Scientist: The surface this antibody Fv covers is a patch of loops, strands and helix on a DUF6894 domain-containing protein from Sphingomonas sp. BK235.

The target sequence is MALRFFHLRGVDEVLDQTGCEVDGLDIVRSTALRAARDVMSGDVREGKLDLRLRIDVETQDGAVIYSLPFARAISLFKNAEAA

The starting binder is VH: EVKLEESGAELVRPGASVTLSCAASGYKFKNLIIHWVKQPPVGGLEWIGTLNARLSMTAYNQNFKGRATLTADKSSSTAYMELRSLTSEDSAVYYCTRIKEGKDPREYRAGLNYWGQGTSVTVSS VL: DIQMTQSPSSLSASLGGKVTITCQSSQDIGKSLGWYQHKPGKGPRLLIHYASTLQPDIPSRFSGSGSGRDYSFSISNLEPEDTATYYCLQGYSSEFTFGAGTKLELK

This is the structural model for those sequences.
Amino acid sequence: MALRFFHLRGVDEVLDQTGCEVDGLDIVRSTALRAARDVMSGDVREGKLDLRLRIDVETQDGAVIYSLPFARAISLFKNAEAA
Amino acid sequence: EVKLEESGAELVRPGASVTLSCAASGYKFKNLIIHWVKQPPVGGLEWIGTLNARLSMTAYNQNFKGRATLTADKSSSTAYMELRSLTSEDSAVYYCTRIKEGKDPREYRAGLNYWGQGTSVTVSS
Amino acid sequence: DIQMTQSPSSLSASLGGKVTITCQSSQDIGKSLGWYQHKPGKGPRLLIHYASTLQPDIPSRFSGSGSGRDYSFSISNLEPEDTATYYCLQGYSSEFTFGAGTKLELK
């Protein structure tokens, strides 16, 4: 178990000022994925989806140990015929 | 301006459950993080737990683990605390509060700058 | 979890005087400590965060200092409105811990 901070970064910044205890890198990755998708779900309800954002996971010392861009947190399927 | 509005006073019986709410307004913050704090009639302040609503993550004081559940409704920016199996020792004022935003979370974690008005819970037979 | 030992439990002091309250943590908390004022019928009020950083609307007669495990909070030029209970809060670990509190009364 280690205290990890899940920050929203990119064209906007919302810092996780509380953190949470997570156990291992697999849990870090799944937590970051859930966090990114949770943000995107809320934003989609407001009619927006900004893939320039990411989740940065930091240790207590401020070292970034994992970074998940929003573009890698979802799959986009588009009609290619419009191109 | 951020405001935290808590639900009204509760009178409940021992063994029952109660759910308290904390509505956040002033939508300047994208990361809803709410702490809950107990003020008993005798004794000092006690931290209960924290909910990070966007991440769906919680942390609890061990004294409340298994009896307290923190949740939120993001569409209404409302946080909830359910306390179960109430006893007279749970009679208290309960506050919701949140950390002041800043650039370095290590500097601001103990900076609970926005407080609700408190909800009185009375547990009696 | 981190234990916070706050001293004294109560104080009685004269107007215009100075008081000092201490908190000692069971381990190094890296200045992750806030000081709070709590008056009956009101919610707690943050006075100081990061051990020594005064909130913008708080008078400079309030001060905090310390590092590691040992932290101090002082009020100088005491005024009647300073009657309250004061708490420290550590925010270093995942479980936050208040000190037991210090009741301050003015005469």

Colleague: All structures and binding effects here are computed, and none is measured. Numbering runs sequentially along each chain. Binder residues are marked heavy or light, and the rest are the target's.

Scientist: What does heavy M57->K + light G30->F do?

Colleague: This mutant is predicted to bind much more tightly and becomes the parent sequence. In CDR-H2, heavy M57 lies against F6, C20 and T31. Lysine instead forms a salt bridge with D16 and hydrogen bonds to T18 and the G19 backbone, while heavy H35 and heavy N52 gain bonds to Q17 and the L15 backbone. Light 30, in CDR-L1, has no lasting contact either way, so lysine is the likelier cause, though it isn't tested alone.

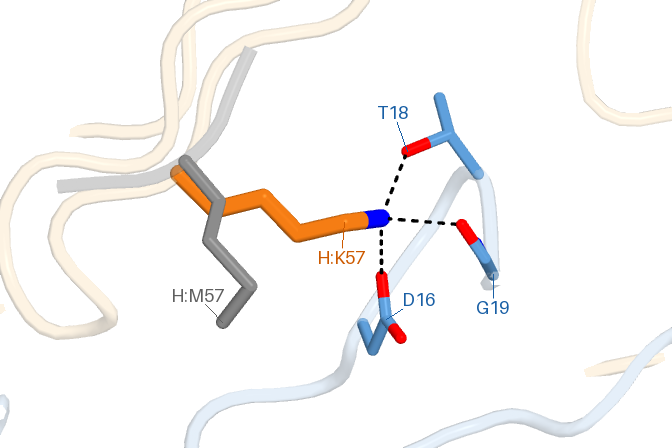
Heavy M57->K near D16, T18 and G19, old binder overlaid on the new pose, with the old side chain gray, the new orange and target residues blue. The close-ups each come from a single predicted structure, whose polar contacts are dashed; the discussion ignores those that don't recur across predictions.

Scientist: And heavy A59->F?

Colleague: Predicted binding is greatly reduced, and the model finds no reliable pose. The CDR-H2 alanine rests against T18, where a ring probably lacks room.

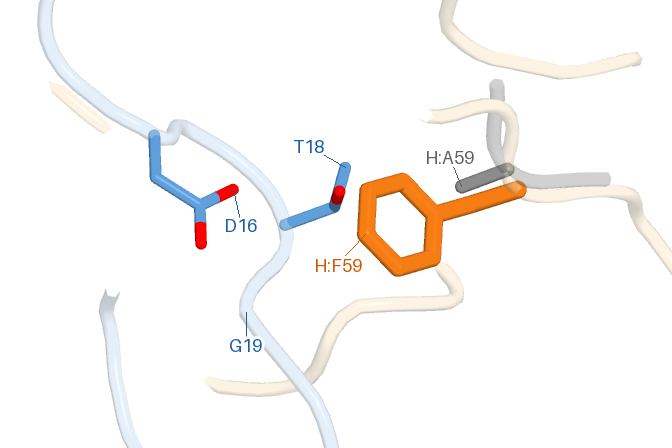
Heavy A59->F near D16, T18 and G19, overlaid on the parent's pose.

Scientist: What about heavy N31->T + heavy T50->F + light S94->I?

Colleague: By the model, it is far less likely to bind, and it docks differently. Heavy 31, in CDR-H1, loses its faint contact with E13 and V14, while heavy 50, in CDR-H2, stays against T18. Light 94, in CDR-L3, moves from grazing L3 and T18 to lying against C20 and E21. No one substitution can be blamed.

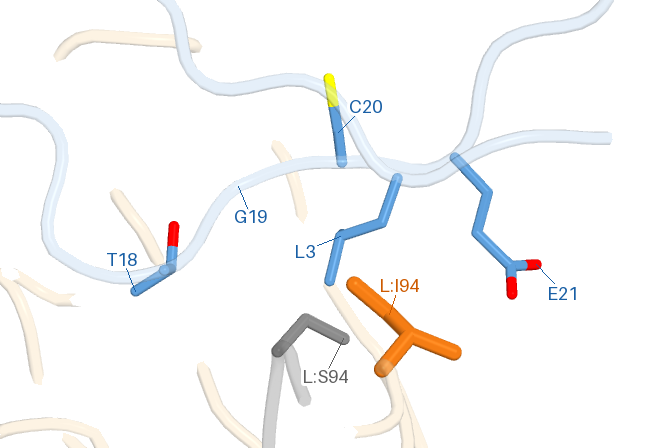
Light S94->I with L3, T18, G19, C20 and E21.

Scientist: How does heavy L55->I + light S94->Q fare?

Colleague: It is predicted to bind much more weakly. Heavy 55, in CDR-H2, leaves D16 for F6, C20 and T31, and the glutamine bonds to the E21 backbone. The pose shifts and the bonds from heavy H35 and heavy N52 disappear, which may outweigh the new contacts.

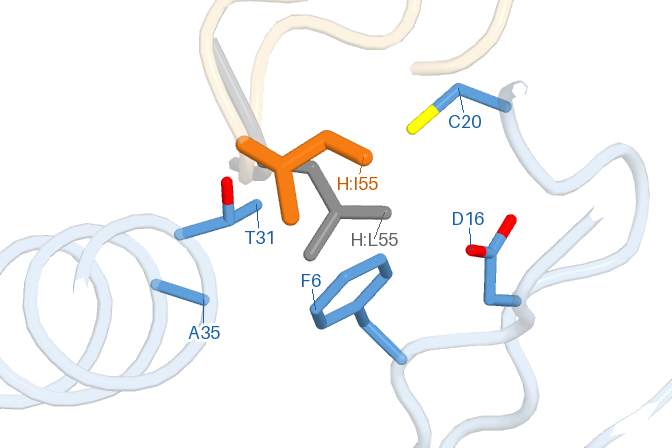
Heavy L55->I near F6, D16, C20, T31 and A35, old binder overlaid on the new pose.

Scientist: And heavy K57->F + light S94->I?

Colleague: Predicted binding drops sharply. The ring settles against F6, C20, T31 and R34 but cannot make lysine's salt bridge or hydrogen bonds, and the isoleucine meets E21. The binder shifts, also breaking the salt bridge from heavy K30 to D12. Hydrophobic contact seems a poor substitute for those polar links.

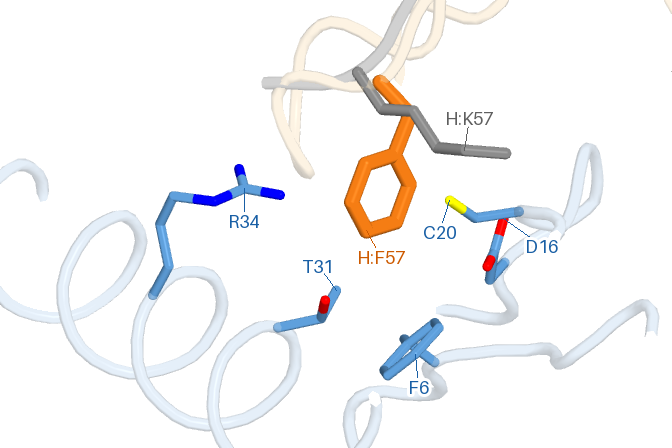
Heavy K57->F near F6, D16, C20, T31 and R34, old binder overlaid on the new pose.

Scientist: What happens with heavy L112->F?

Colleague: Predicted binding is improved, and this becomes the parent sequence. Neither side chain at this CDR-H3 position keeps contact with the target, so the interface doesn't explain the gain.

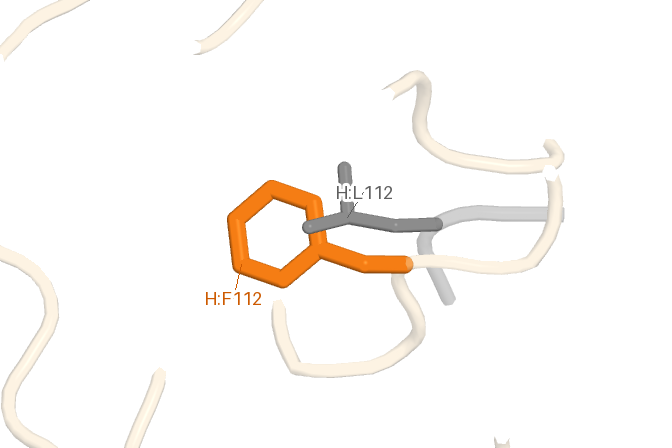
Heavy L112->F, with no target residue close enough to draw.

Scientist: What of heavy N31->S + heavy K57->H + heavy R106->H?

Colleague: The mutant is much less likely to bind, by the model. Heavy 57 trades its links to D16, T18 and G19 for contact with C20. Heavy 106, in CDR-H3, loses a salt bridge with D61 and bonds to the Q60 backbone, while the serine only grazes V14. The pose shifts, plausibly because histidine is shorter and mostly uncharged.

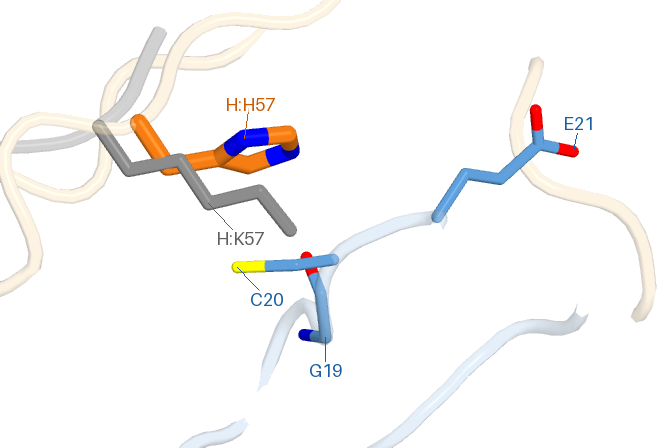
Heavy K57->H near G19, C20 and E21, old binder overlaid on the new pose.

Scientist: And heavy S56->R + heavy D104->S + heavy E107->S?

Colleague: This one is predicted to bind more tightly and is carried forward as the parent sequence. In CDR-H2, heavy S56 only brushes D38, whereas arginine lies against D38 and G42. In CDR-H3, heavy 104 goes from grazing Q60 to resting on D61, and heavy 107 stays clear of the target. Adding a positive charge and removing negative ones probably suits this acidic surface, though the credit can't be divided.

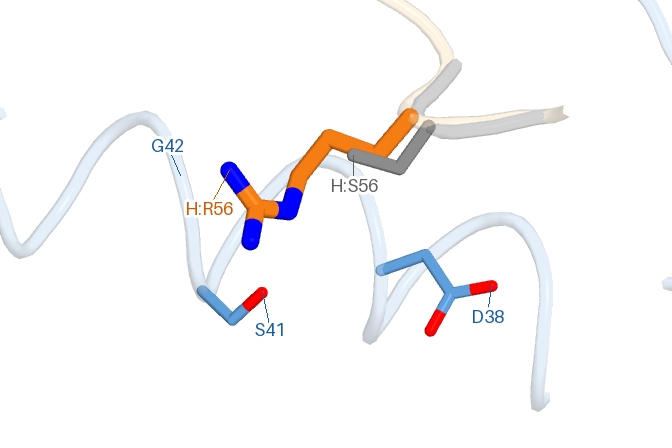
Heavy S56->R with D38, S41 and G42.

Scientist: What does heavy T50->Y + heavy E101->D + light F96->I give?

Colleague: Predicted binding is reduced. Tyrosine keeps the T18 contact and adds a bond to the Q17 backbone. Heavy 101, in CDR-H3, still touches L15 and bonds to Q17, while light 96, in CDR-L3, loses slight contact with Q17 and T18. These contacts offer no clear explanation.

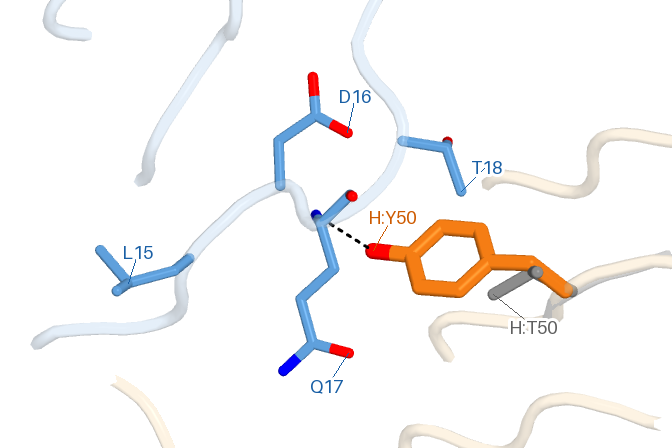
Heavy T50->Y with L15, D16, Q17 and T18.

Scientist: How about heavy T50->Q + heavy R56->Y?

Colleague: Predicted binding is essentially unchanged, so the parent sequence stays. Glutamine keeps the T18 contact and bonds to Q17. Tyrosine exchanges D38 for V39 and bonds to D43 and the G42 backbone. Heavy N52 loses its bond to L15, so gains and losses may cancel.

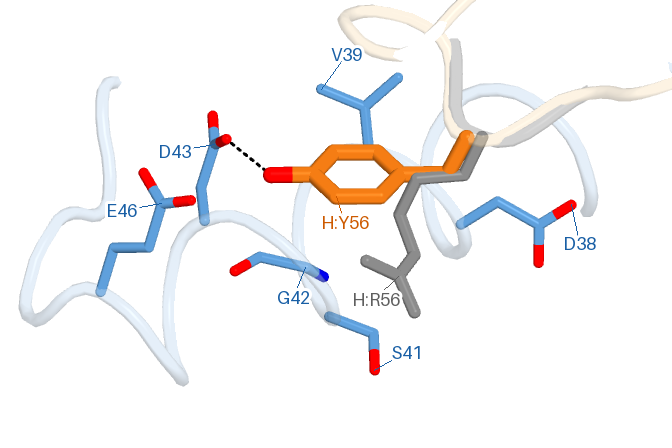
Heavy R56->Y with D38, V39, S41, G42, D43 and E46.

Scientist: And heavy K30->Y + heavy L55->W + heavy R106->Y?

Colleague: The model predicts far weaker binding. Tryptophan leaves D16 and spreads over L8, V14, D38 and V39. The tyrosines, though, give up the salt bridges from heavy 30, in CDR-H1, to D12 and from heavy 106 to D61. The extra hydrophobic contact apparently doesn't compensate.

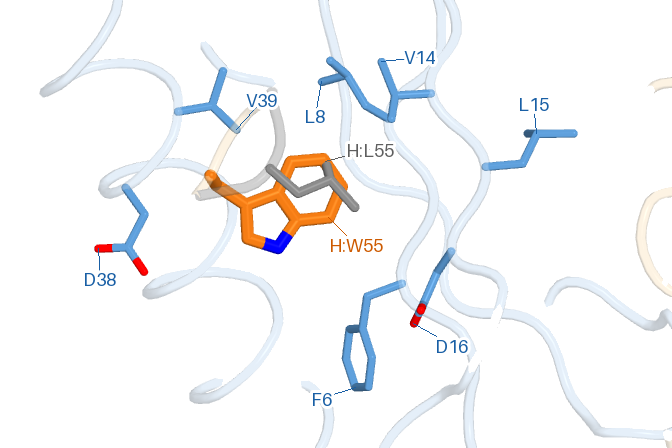
Heavy L55->W with F6, L8, V14, L15, D16, D38 and V39.

Scientist: What does heavy N31->W do?

Colleague: It leaves predicted binding about the same and isn't kept. Asparagine skims E13 and V14, and tryptophan does likewise while also brushing D12, suggesting a tolerant position at the rim.

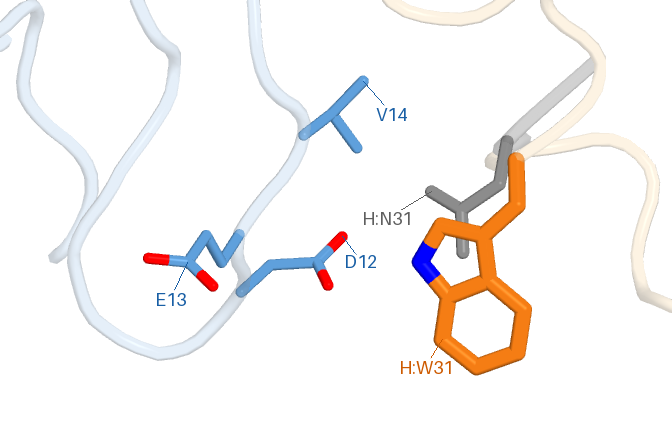
Heavy N31->W with D12, E13 and V14.

Scientist: And heavy N52->R + heavy R106->S + light F96->I?

Colleague: By the model, binding is far less likely, with no dependable pose from which to read new contacts. In the parent sequence, heavy N52 in CDR-H2 bonds to the L15 backbone, heavy R106 pairs with D61, and light F96 grazes Q17 and T18. Arginine may be too long for asparagine's place, and serine cannot form a salt bridge.

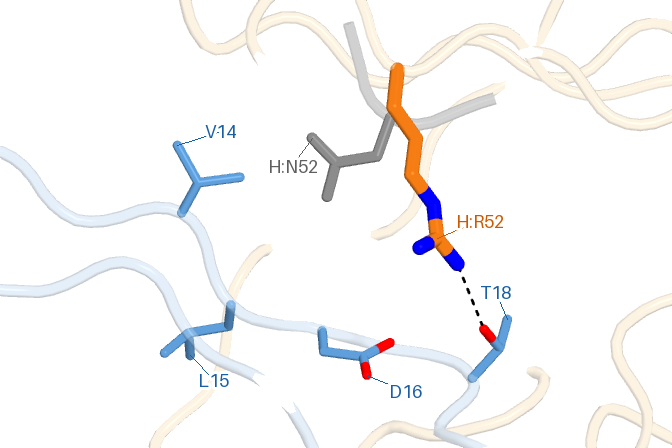
Heavy N52->R with V14, L15, D16 and T18.

Scientist: What about heavy I33->K + heavy R54->L?

Colleague: Predicted binding is greatly reduced. Heavy 33, in CDR-H1, moves from Q17 to D16. Heavy R54, in CDR-H2, lies along L8 and V14 and forms salt bridges with D12 and D43, whereas leucine just meets A35. The pose shifts, and losing those charge pairs is a likely contributor.

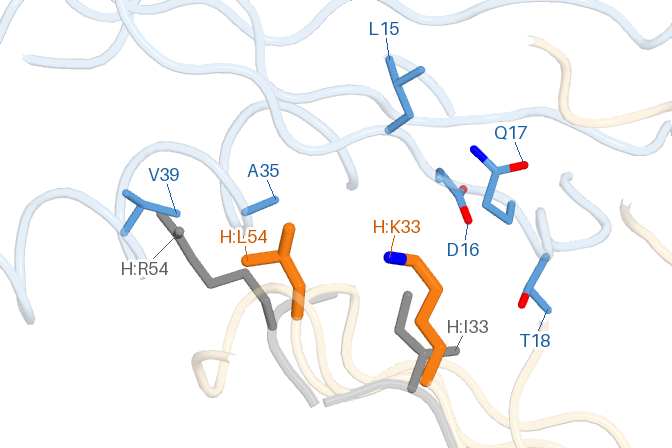
Heavy R54->L + heavy I33->K near L15, D16, Q17, T18, A35 and V39, old binder overlaid on the new pose.

Scientist: And heavy K57->M + heavy S104->D + light F30->G?

Colleague: Restoring these starting residues gives a mutant predicted to bind much more weakly. Methionine returns to F6, abandoning D16, T18 and G19. The aspartate loses contact with D61, perhaps through repulsion, and light 30 remains out of contact. This again points to lysine without isolating it.

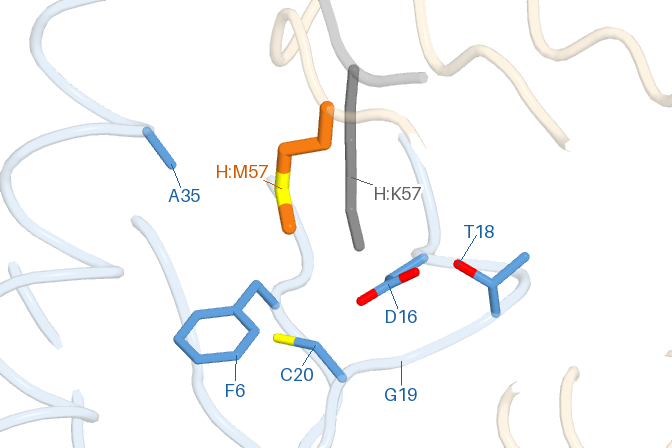
Heavy K57->M with F6, D16, T18, G19, C20 and A35.

Scientist: Which design is best overall?

Colleague: The one carrying heavy S56->R + heavy M57->K + heavy D104->S + heavy E107->S + heavy L112->F + light G30->F. It is predicted to bind much more tightly than the start, with a confidently modelled interface.

Its sequence is VH: EVKLEESGAELVRPGASVTLSCAASGYKFKNLIIHWVKQPPVGGLEWIGTLNARLRKTAYNQNFKGRATLTADKSSSTAYMELRSLTSEDSAVYYCTRIKEGKSPRSYRAGFNYWGQGTSVTVSS VL: DIQMTQSPSSLSASLGGKVTITCQSSQDIFKSLGWYQHKPGKGPRLLIHYASTLQPDIPSRFSGSGSGRDYSFSISNLEPEDTATYYCLQGYSSEFTFGAGTKLELK

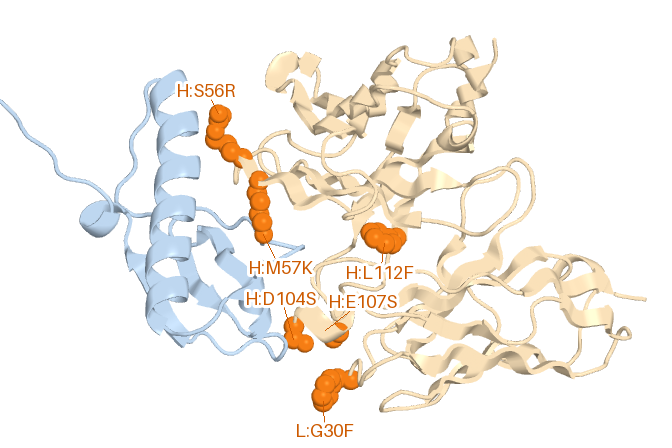
The final complex, target pale blue and binder pale orange, with side chains that differ from the start as orange spheres.

Scientist: So what does this target want from a binder?

Colleague: The predictions favor long, positively charged side chains facing its acidic residues: heavy K57 at D16, heavy R54 at D12 and D43, heavy K30 at D12 and heavy R106 at D61. Heavy K74, in the framework, also pairs with E46. Between them, the loop around Q17 takes hydrogen bonds from heavy H35, heavy N52, heavy E101 and heavy R109, with hydrophobic contact from heavy I33, heavy L55 and heavy I99.

They also favor a small residue at heavy 59, phenylalanine at heavy 112 and, tentatively, serine at heavy 104 and heavy 107. Heavy 31 tolerates tryptophan, and heavy 56 can take arginine or, alongside heavy Q50, tyrosine. Avoid trading salt bridges for hydrophobic contact or drawing CDR-H2 toward F6 and C20, since both accompany weaker predicted binding.